# An Antibody Against a LytR/AlgR Family Response Regulator, One Mutation at a Time

Our target is a LytR/AlgR family response regulator transcription factor from an unclassified Flavihumibacter, in the construct shown here, which may be one domain of the protein.

Target: MQLHELYIRNNNRRYRVALEDILLVESSNNYCRIHTTAKKSHLVRRPLEDLADKLPAEAFIRIHKSYIIGRSHIQFFEGYNVQVNDKRLPIGRAYYNELMKSMVVF

Starting antibody Fv, heavy chain (HC) and light chain (LC), each numbered sequentially from its first residue: VH: QVQLQQSGPELVKPGASVKISCKASGYSITDYQISWVKQRPGEGPEWIGRIYPGFGYTSSTGKFKDKATLTADKSSNTAYIHLSSLTSEDSAVYFCARLGFYTGKDYWGQGTTLTVSS VL: DIQMTQSPASLSASVGEAVTITCRLSENVESLRAWYQQKQGKSPQLLVYRTSKLAEGVPSRFSGSGSGTQFSLKINSLQPEDFGTYYCQHYSNTVVTFGGGTKLEIK

Predicted starting complex, target first:
């Protein structure tokens, strides 16, 4: 079985990041910050839309203009927010209805 | 520049299998998903499924689950669709495509015509 | 499973006219919506993505709009090279669906 991973270049190093360890991707201007389960983050000089096209939709979902989250790390939804690990993230208005319909509830 | 080049036309008999190739150039197939699309004459495109060669994920619609198998060879930068138990209903043009749902950067192969005839 | 109905199925118009093609969804889903142009014997070409954004190189006479269960493609000041078949696309919950098409013929 092939490992699900990506590599992030920083200086002269290529950091291995397992897809299952990615909690969320956060957009900030011209960069994205990939947050991992190891309380470590990686800065990537790419727009969020590029990462949204690269990451498997089966494992990741865009919830906001600024956030993509790992589906396996969702803890709960409350109002217009989702809890991912120790972070409470807003669900964008444009994303709310599809997100609610994509879940199997009960 | 990104290009997807598909294998040539196929004429096959009912019950046979076929494998259509999609060779990428200008990028590594490990970087993006590749979708496969079926289009019968006079009909709209029909999405079969996709593969993420770099991540090892594949998915297809229920209609194609037992008909089509999607694979990729990273060393040759080539994606494949394997179609089995062919019938006349499988006669169509098959496209591979790198779809850019969020970026708007689409790249399509030229299409492969499959004719299933007795 | 979301049904899509594209209308009209065919359309005839003169150069310089404006035309509108519409796609309806069976459910109100906020999703990724696109429009494609296909010339006979060629692969589909993306015109509009994310409802209203023009793909690279697409002339500004093309525009997309819509919300809820309906989205549309408008072509202002139709040109001879605009004839062909147009398809809507909907991407939701990991699944891609295309419309049945609109054949645009120039008088």
């Amino acid at each position: 079985m092939q490992l699900h991973e990506l590599y992030i270049r920083n200086n002269n190093r290529r950091y291995r990041v397992a897809l299952e360890d990615i909690l969320l991707v956060e957009s900030s201007n011209n960069y994205c910050r990939i947050h991992t389960t190891a309380k470590k983050s990686h800065l990537v000089r790419r727009p969020l839309e590029d990462l949204a096209d690269k990451l498997p939709a089966e494992a990741f979902i865009r919830i906001h203009k600024s956030y993509i989250i790992g589906r396996s790390h969702i803890q709960f939804f409350e109002g217009y927010n989702v809890q991912v690990n120790d972070k409470r993230l807003p669900i964008g208005r444009a994303y709310y209805n599809e997100l609610m319909k994509s879940m199997v509830v009960f | 520049q990104v290009q997807l080049q598909q294998s040539g036309p196929e004429l096959v008999k009912p019950g046979a299998s076929v494998k259509i190739s999609c060779k990428a150039s200008g990028y590594s197939i490990t970087d993006y998903q590749i979708s496969w699309v079926k289009q019968r004459p006079g009909e709209g495109p029909e999405w079969i499924g996709r593969i993420y060669p770099g991540f090892g994920y594949t998915s297809s619609t229920g209609k194609f689950k037992d008909k089509a198998t999607l694979t990729a060879d990273k060393s040759s930068n080539t994606a494949y669709i394997h179609l089995s138990s062919l019938t006349s209903e499988d006669s169509a043009v098959y496209f591979c495509a790198r779809l850019g749902f969020y970026t708007g950067k689409d790249y399509w192969g030229q299409g492969t015509t499959l004719t299933v005839s007795s | 499973d979301i049904q899509m109905t594209q209308s009209p199925a065919s359309l005839s118009a003169s150069v310089g006219e404006a035309v509108t093609i519409t796609c309806r969804l069976s459910e109100n889903v906020e999703s990724l919506r696109a429009w494609y142009q296909q010339k006979q014997g060629k692969s589909p070409q993306l015109l509009v993505y994310r409802t209203s954004k023009l793909a690279e190189g697409v002339p500004s006479r093309f525009s997309g709009s819509g919300s809820g269960t309906q989205f549309s493609l408008k072509i202002n000041s139709l040109q001879p090279e605009d004839f062909g078949t147009y398809y809507c696309q909907h991407y939701s919950n990991t699944v891609v669906t295309f419309g049945g098409g609109t054949k645009l013929e120039i008088k």

The structures and the outcomes in this talk are both computed by a prediction model, not measured, and real binding may differ.

## 1. Aspartate in place of HC Tyr52

We begin in CDR-H2. In the baseline model, HC Tyr52 rests its ring against target Pro56, and its side chain hydrogen-bonds to the backbone of target Ala57. The first candidate puts aspartate in place of HC Tyr52.

This mutation is predicted to be strongly damaging, so the baseline stands. The model gives no dependable position for the aspartate, so its new contacts can't be read. A likely reason is that a small, charged side chain can't replace the aromatic surface that tyrosine lays against proline.

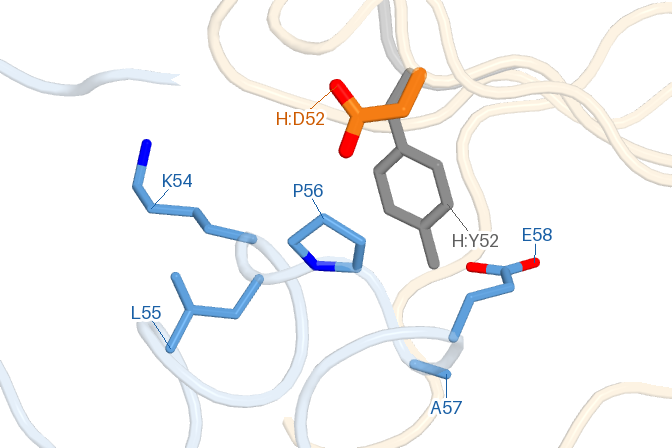
Aspartate in place of HC Tyr52, laid onto the earlier design's pose, with the old side chain in gray, the new one in orange and target residues Lys54, Leu55, Pro56, Ala57 and Glu58 in blue. Throughout, dashed lines are the polar contacts of just the one model drawn; the description keeps to bonds found in a majority of the models.

## 2. Histidine in place of LC Ser92

Now to the light chain. LC Ser92, in CDR-L3, hydrogen-bonds to target Glu98. This candidate has histidine in place of LC Ser92, a larger side chain that is still polar.

The mutation is computed to be neutral: tolerated, but not carried forward. Histidine keeps the hydrogen bond to Glu98 and adds packing against the same residue. Elsewhere, HC Tyr32 gains a contact with target Asp53, while LC Val29 loses its contact with Glu98. Perhaps the gains and the loss roughly cancel.

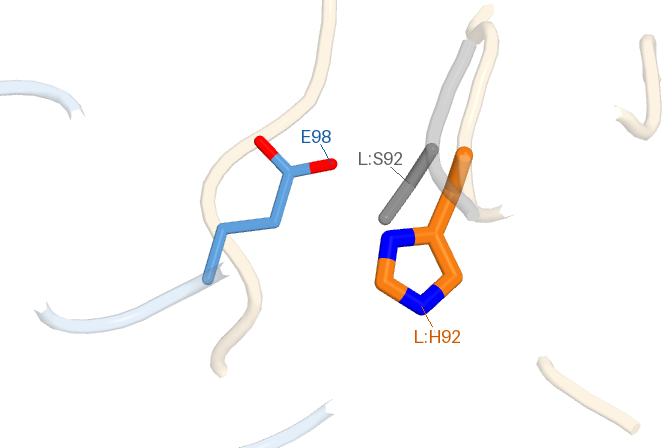
Histidine in place of LC Ser92, beside target Glu98.

## 3. Serine in place of LC Thr94

Two positions along the same loop, LC Thr94 sits against target Ala57. The next candidate carries serine in place of LC Thr94. The hydroxyl stays and a methyl group goes.

In silico, the candidate underperforms the baseline, which is kept. The serine isn't placed reliably. The missing methyl is the natural suspect, since it is the part of threonine best suited to a nonpolar neighbor like alanine.

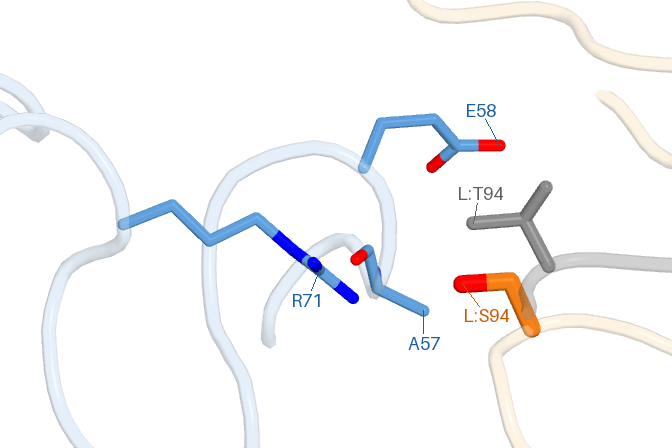
Serine in place of LC Thr94, with target residues Ala57, Glu58 and Arg71.

## 4. Four mutations across both chains

This candidate combines histidine in place of HC Gln33, asparagine in place of HC Tyr52, arginine in place of HC Gly100, and lysine in place of LC Arg50. In the baseline, HC Gln33 has no steady contact with the target, and HC Gly100 only grazes target Asp53. HC Tyr52 we have met. LC Arg50, in CDR-L2, forms a salt bridge with target Glu49, although it also lies close to the like-charged target Arg62.

Together the four are predicted to be strongly damaging, and none is kept. The model settles on no clear position for any of the new side chains. Asparagine, like aspartate, lacks tyrosine's ring, which may be part of the problem, but the shares of the four can't be separated.

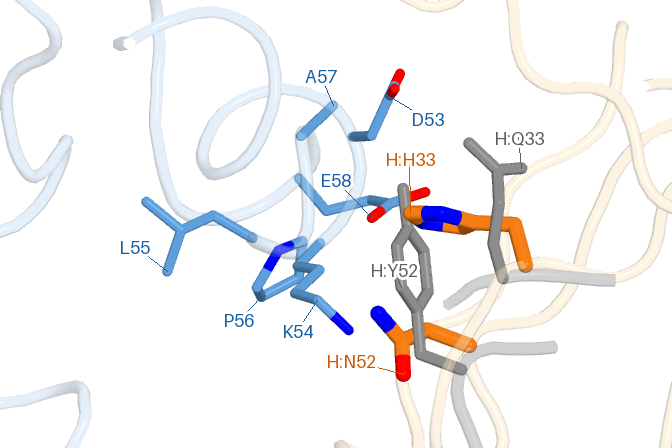
Asparagine in place of HC Tyr52 and histidine in place of HC Gln33, with target residues Asp53 through Glu58.

## 5. Four more, centered on the heavy chain

Here lysine stands in place of HC Tyr52, glutamine in place of HC Phe55, arginine in place of HC Tyr102, and glutamate in place of LC Val29. HC Phe55 is buried against target Leu6, Leu19 and Pro56, and its backbone hydrogen-bonds to target His4. HC Tyr102, in CDR-H3, packs against target Glu49, Ala52, Asp53 and Arg62, with a backbone hydrogen bond to Asp53. LC Val29, in CDR-L1, leans on target Glu98.

The combination is computed to be highly unfavorable, and the baseline is unchanged. Again the new side chains can't be located with any certainty. One plausible factor is polarity, because glutamine is a poor match for the greasy pocket that holds phenylalanine. No single mutation can be blamed from this candidate alone.

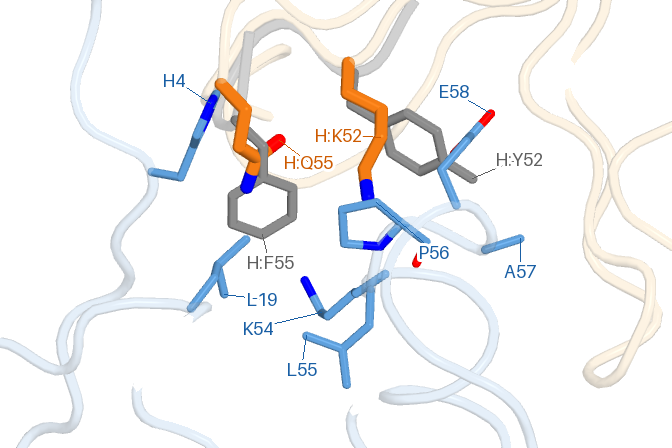
Glutamine in place of HC Phe55 and lysine in place of HC Tyr52, laid onto the earlier design's pose, with target residues His4, Leu19, Lys54, Leu55, Pro56, Ala57 and Glu58.

## 6. Arginine in place of HC Tyr57

HC Tyr57 is another CDR-H2 aromatic, set against target His4 and Pro56. The candidate tests arginine in place of HC Tyr57.

Arginine is predicted to be damaging here, and the baseline carries on. Its contacts are unresolved in the model. The likely cost is the aromatic ring, which suits histidine and proline better than a flexible, charged chain does.

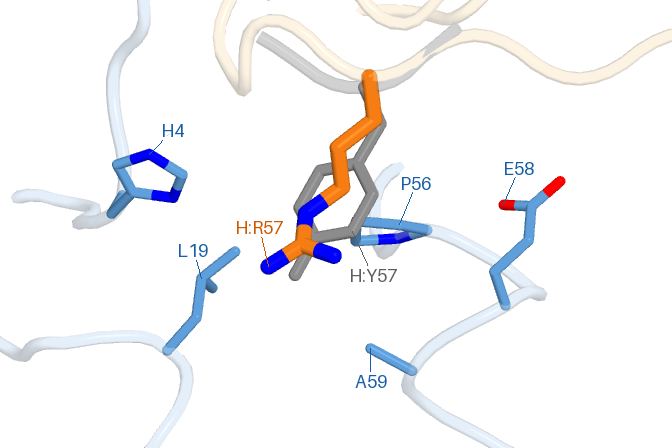
Arginine in place of HC Tyr57, with target residues His4, Leu19, Pro56, Glu58 and Ala59.

## 7. Phenylalanine in place of HC Tyr52

Back to HC Tyr52, with its ring on target Pro56 and its hydrogen bond to the Ala57 backbone. Phenylalanine in place of HC Tyr52 is a subtle mutation: the ring remains and only the hydroxyl is removed.

This candidate underperforms in silico by a large margin, and the baseline holds. The phenylalanine has no well-defined placement. Since only the hydroxyl differs, the lost hydrogen bond is the most likely explanation.

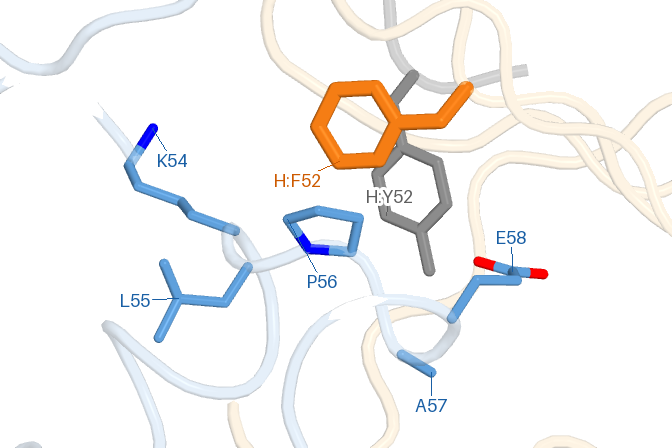
Phenylalanine in place of HC Tyr52, with target residues Lys54, Leu55, Pro56, Ala57 and Glu58.

## 8. Four mutations, with tryptophan at HC 52

The next candidate has glutamate in place of HC Asp31, tryptophan in place of HC Tyr52, phenylalanine in place of LC Asn28, and serine in place of LC Asn93. Three of the old residues reach the target through their backbones: HC Asp31 hydrogen-bonds to target Lys54, LC Asn28 to target Lys101, and LC Asn93 to target Glu98. HC Tyr52 makes its usual contacts.

As a set, these mutations are predicted to be damaging, and the baseline stays. None of the replacements is placed clearly enough to describe. Tryptophan is aromatic but lacks tyrosine's hydroxyl, which may matter, though this candidate can't show it.

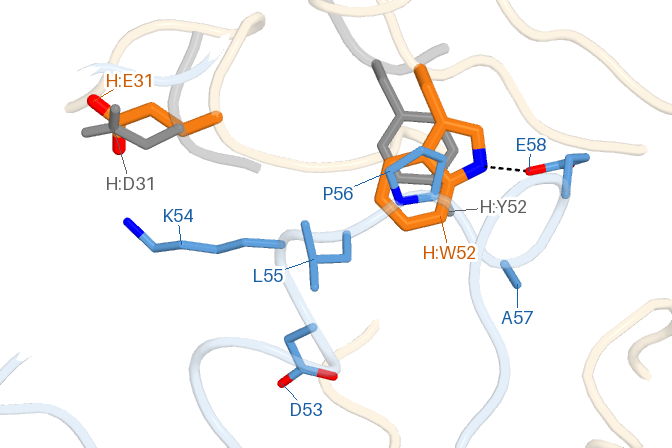
Tryptophan in place of HC Tyr52 and glutamate in place of HC Asp31, with target residues Asp53 through Glu58.

## 9. Tryptophan in place of HC Tyr52, alone

This candidate isolates one member of that set. Tryptophan takes the place of HC Tyr52, and the other contacts of the baseline are left to themselves.

On its own, the mutation is computed to be strongly unfavorable, and it is not adopted. The model is unsure where the tryptophan goes. A bulkier ring system without the phenol hydroxyl seems a poor substitute for tyrosine beside Pro56 and Ala57.

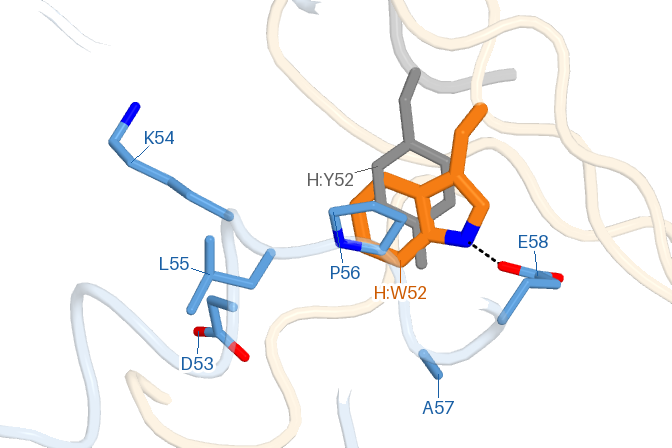
Tryptophan in place of HC Tyr52, with target residues Asp53 through Glu58.

## 10. Arginine in place of HC Tyr32

In CDR-H1, HC Tyr32 hydrogen-bonds to target Asp50 and packs against target Lys54. The candidate places arginine in place of HC Tyr32, bringing a positive charge to a site with acids and bases nearby.

The mutation is predicted to be advantageous, and the candidate becomes the new baseline. HC Arg32 forms a salt bridge with Asp50 and packs against target Asp53 and Lys54, despite lying near the like charges of Lys54 and target Arg46. HC Asp31 now pairs with Lys54 in a salt bridge, and HC Tyr57 gains contact with target Ala59. Attraction to the acidic residues probably outweighs the repulsion.

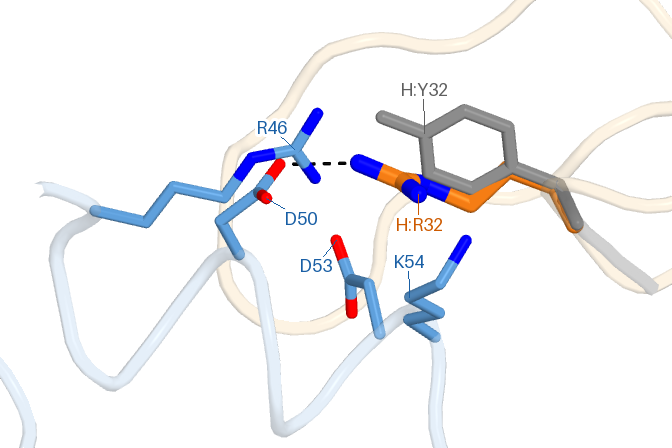
Arginine in place of HC Tyr32, with target residues Arg46, Asp50, Asp53 and Lys54.

## 11. Isoleucine in place of LC Thr94

LC Thr94 still rests on target Ala57 in the new baseline. Isoleucine in place of LC Thr94 gives up the hydroxyl for a larger, fully nonpolar side chain.

In silico it performs about level with the baseline, so it is tolerated but not carried forward. Isoleucine keeps Ala57 and also reaches target Glu58, while HC Arg32 is no longer close to Arg46. The extra nonpolar surface appears to fit without adding a clear benefit.

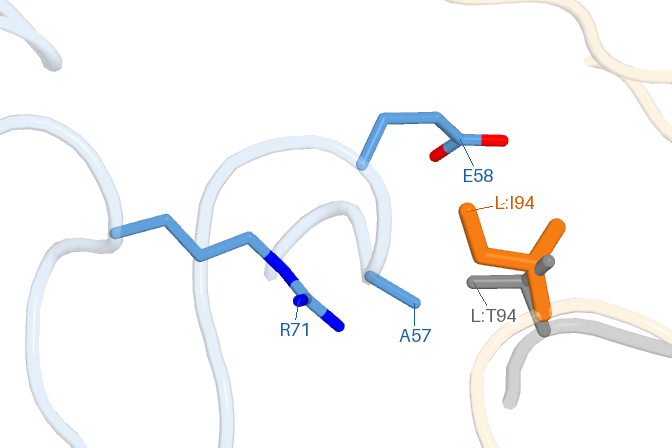
Isoleucine in place of LC Thr94, with target residues Ala57, Glu58 and Arg71.

## 12. Asparagine in place of HC Asp106

HC Asp106 lies near the end of CDR-H3 and has no steady contact with the target. The candidate has asparagine in place of HC Asp106, similar in size but without the negative charge.

It outperforms the baseline in silico and replaces it. Asparagine makes no steady target contact either, so the contacts don't explain the gain.

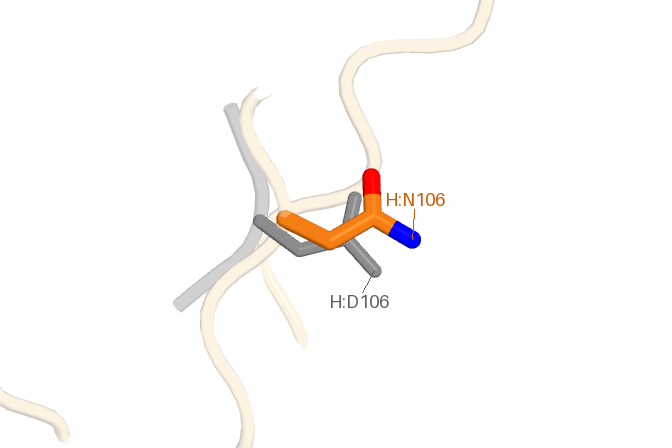
Asparagine in place of HC Asp106, with no target residue close enough to be drawn.

## 13. Leucine in place of LC Val95

LC Val95, in CDR-L3, also lacks a steady target contact. The mutation is leucine in place of LC Val95, one nonpolar side chain for a slightly larger one.

The prediction barely distinguishes the two: the mutation is tolerated, and the baseline remains. Leucine makes no steady contact with the target, which is consistent with the small effect.

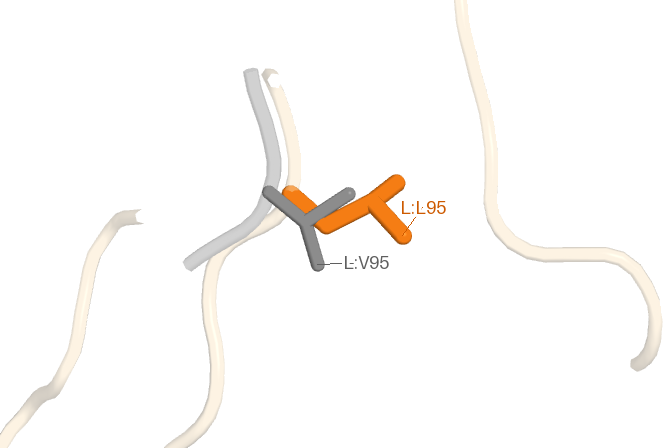
Leucine in place of LC Val95, with no target residue close enough to be drawn.

## 14. Four mutations, including arginine at HC 102

This candidate carries alanine in place of HC Gly56, arginine in place of HC Tyr102, leucine in place of LC Asn28, and phenylalanine in place of LC Tyr91. HC Tyr102 has the broad CDR-H3 contacts described earlier. The other three only brush the target, at Gln2, Asn97 and Ala57 respectively.

The group is predicted to be strongly damaging, and the baseline is retained. This time the new side chains can be seen. HC Arg102 gains a salt bridge with target Glu49 and keeps its backbone hydrogen bond to Asp53, but it sits close to target Arg62. HC Thr103 loses its packing on Asp53. The other replacements still touch the target only lightly. Repulsion between HC Arg102 and Arg62 may contribute, though the mutations aren't separated.

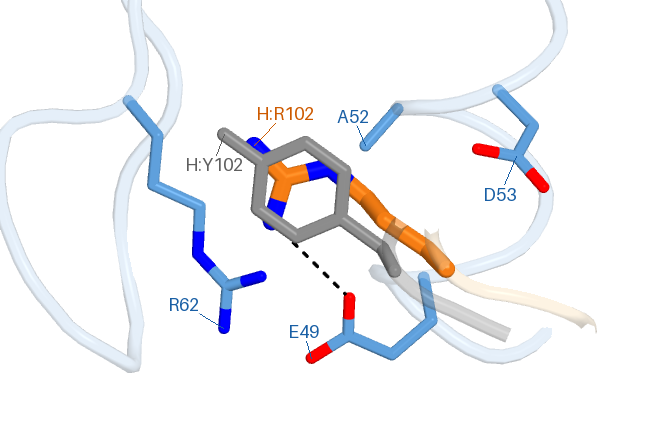
Arginine in place of HC Tyr102, with target residues Glu49, Ala52, Asp53 and Arg62.

## 15. Four mutations, two of them seen before

The candidate combines isoleucine in place of HC Thr58, proline in place of LC Leu32, isoleucine in place of LC Thr94, and leucine in place of LC Val95. Of the old residues, only LC Thr94 has a steady target contact, with Ala57.

The combination is computed to be favorable, and it becomes the baseline. LC Ile94 again covers Ala57 and Glu58, HC Ile58 lightly meets Glu58, and the other two make no steady contact. The isoleucine at LC 94 and the leucine at LC 95 were each neutral alone on earlier baselines. The gain may come from the two untested mutations or from the combination, and the contacts don't settle which.

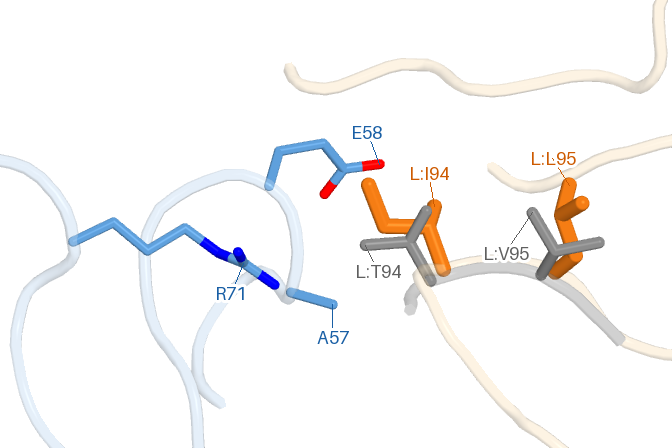
Isoleucine in place of LC Thr94 and leucine in place of LC Val95, with target residues Ala57, Glu58 and Arg71.

## The final design

This last candidate is the overall best, and it is predicted to be far better than the start. It carries HC Arg32, HC Asn106, HC Ile58, LC Pro32, LC Ile94 and LC Leu95. The model has moderate confidence in its interface.

Final design: VH: QVQLQQSGPELVKPGASVKISCKASGYSITDRQISWVKQRPGEGPEWIGRIYPGFGYISSTGKFKDKATLTADKSSNTAYIHLSSLTSEDSAVYFCARLGFYTGKNYWGQGTTLTVSS VL: DIQMTQSPASLSASVGEAVTITCRLSENVESPRAWYQQKQGKSPQLLVYRTSKLAEGVPSRFSGSGSGTQFSLKINSLQPEDFGTYYCQHYSNILVTFGGGTKLEIK

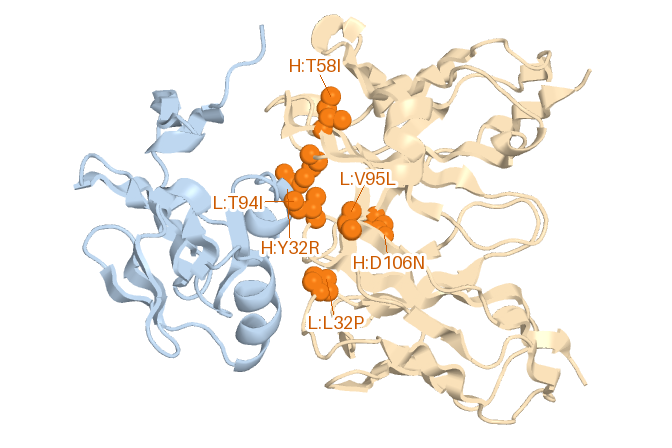
The whole final complex, with the target in pale blue, the binder in pale orange and the side chains that differ from the start as orange spheres.

## What this target wants from a binder

The predictions favor an aromatic CDR-H2 against the target's His4 and Pro56 region. HC 52 is the most demanding position: aspartate, phenylalanine and tryptophan each fail badly alone, so both tyrosine's ring and its hydroxyl seem to be needed. Tyrosine is also preferred to arginine at HC 57. Phenylalanine at HC 55 suits its nonpolar surroundings, though glutamine was tried there only in company.

Charge pays where it meets its opposite. Arginine at HC 32 is favored beside Asp50 and Asp53, and the modelled salt bridges from HC Arg50 to Glu58 and from LC Arg50 to Glu49 are sensible to keep. Near Arg62, more positive charge looks risky: both candidates with arginine at HC 102 do very poorly, although other mutations came with it each time.

On the light chain, LC 94 wants a side chain with nonpolar reach toward Ala57. Threonine and isoleucine serve, while serine falls short. LC 92 accepts serine or histidine, both able to hydrogen-bond to Glu98.

Finally, asparagine at HC 106 is favored without touching the target, a reminder that direct contacts don't account for every predicted gain.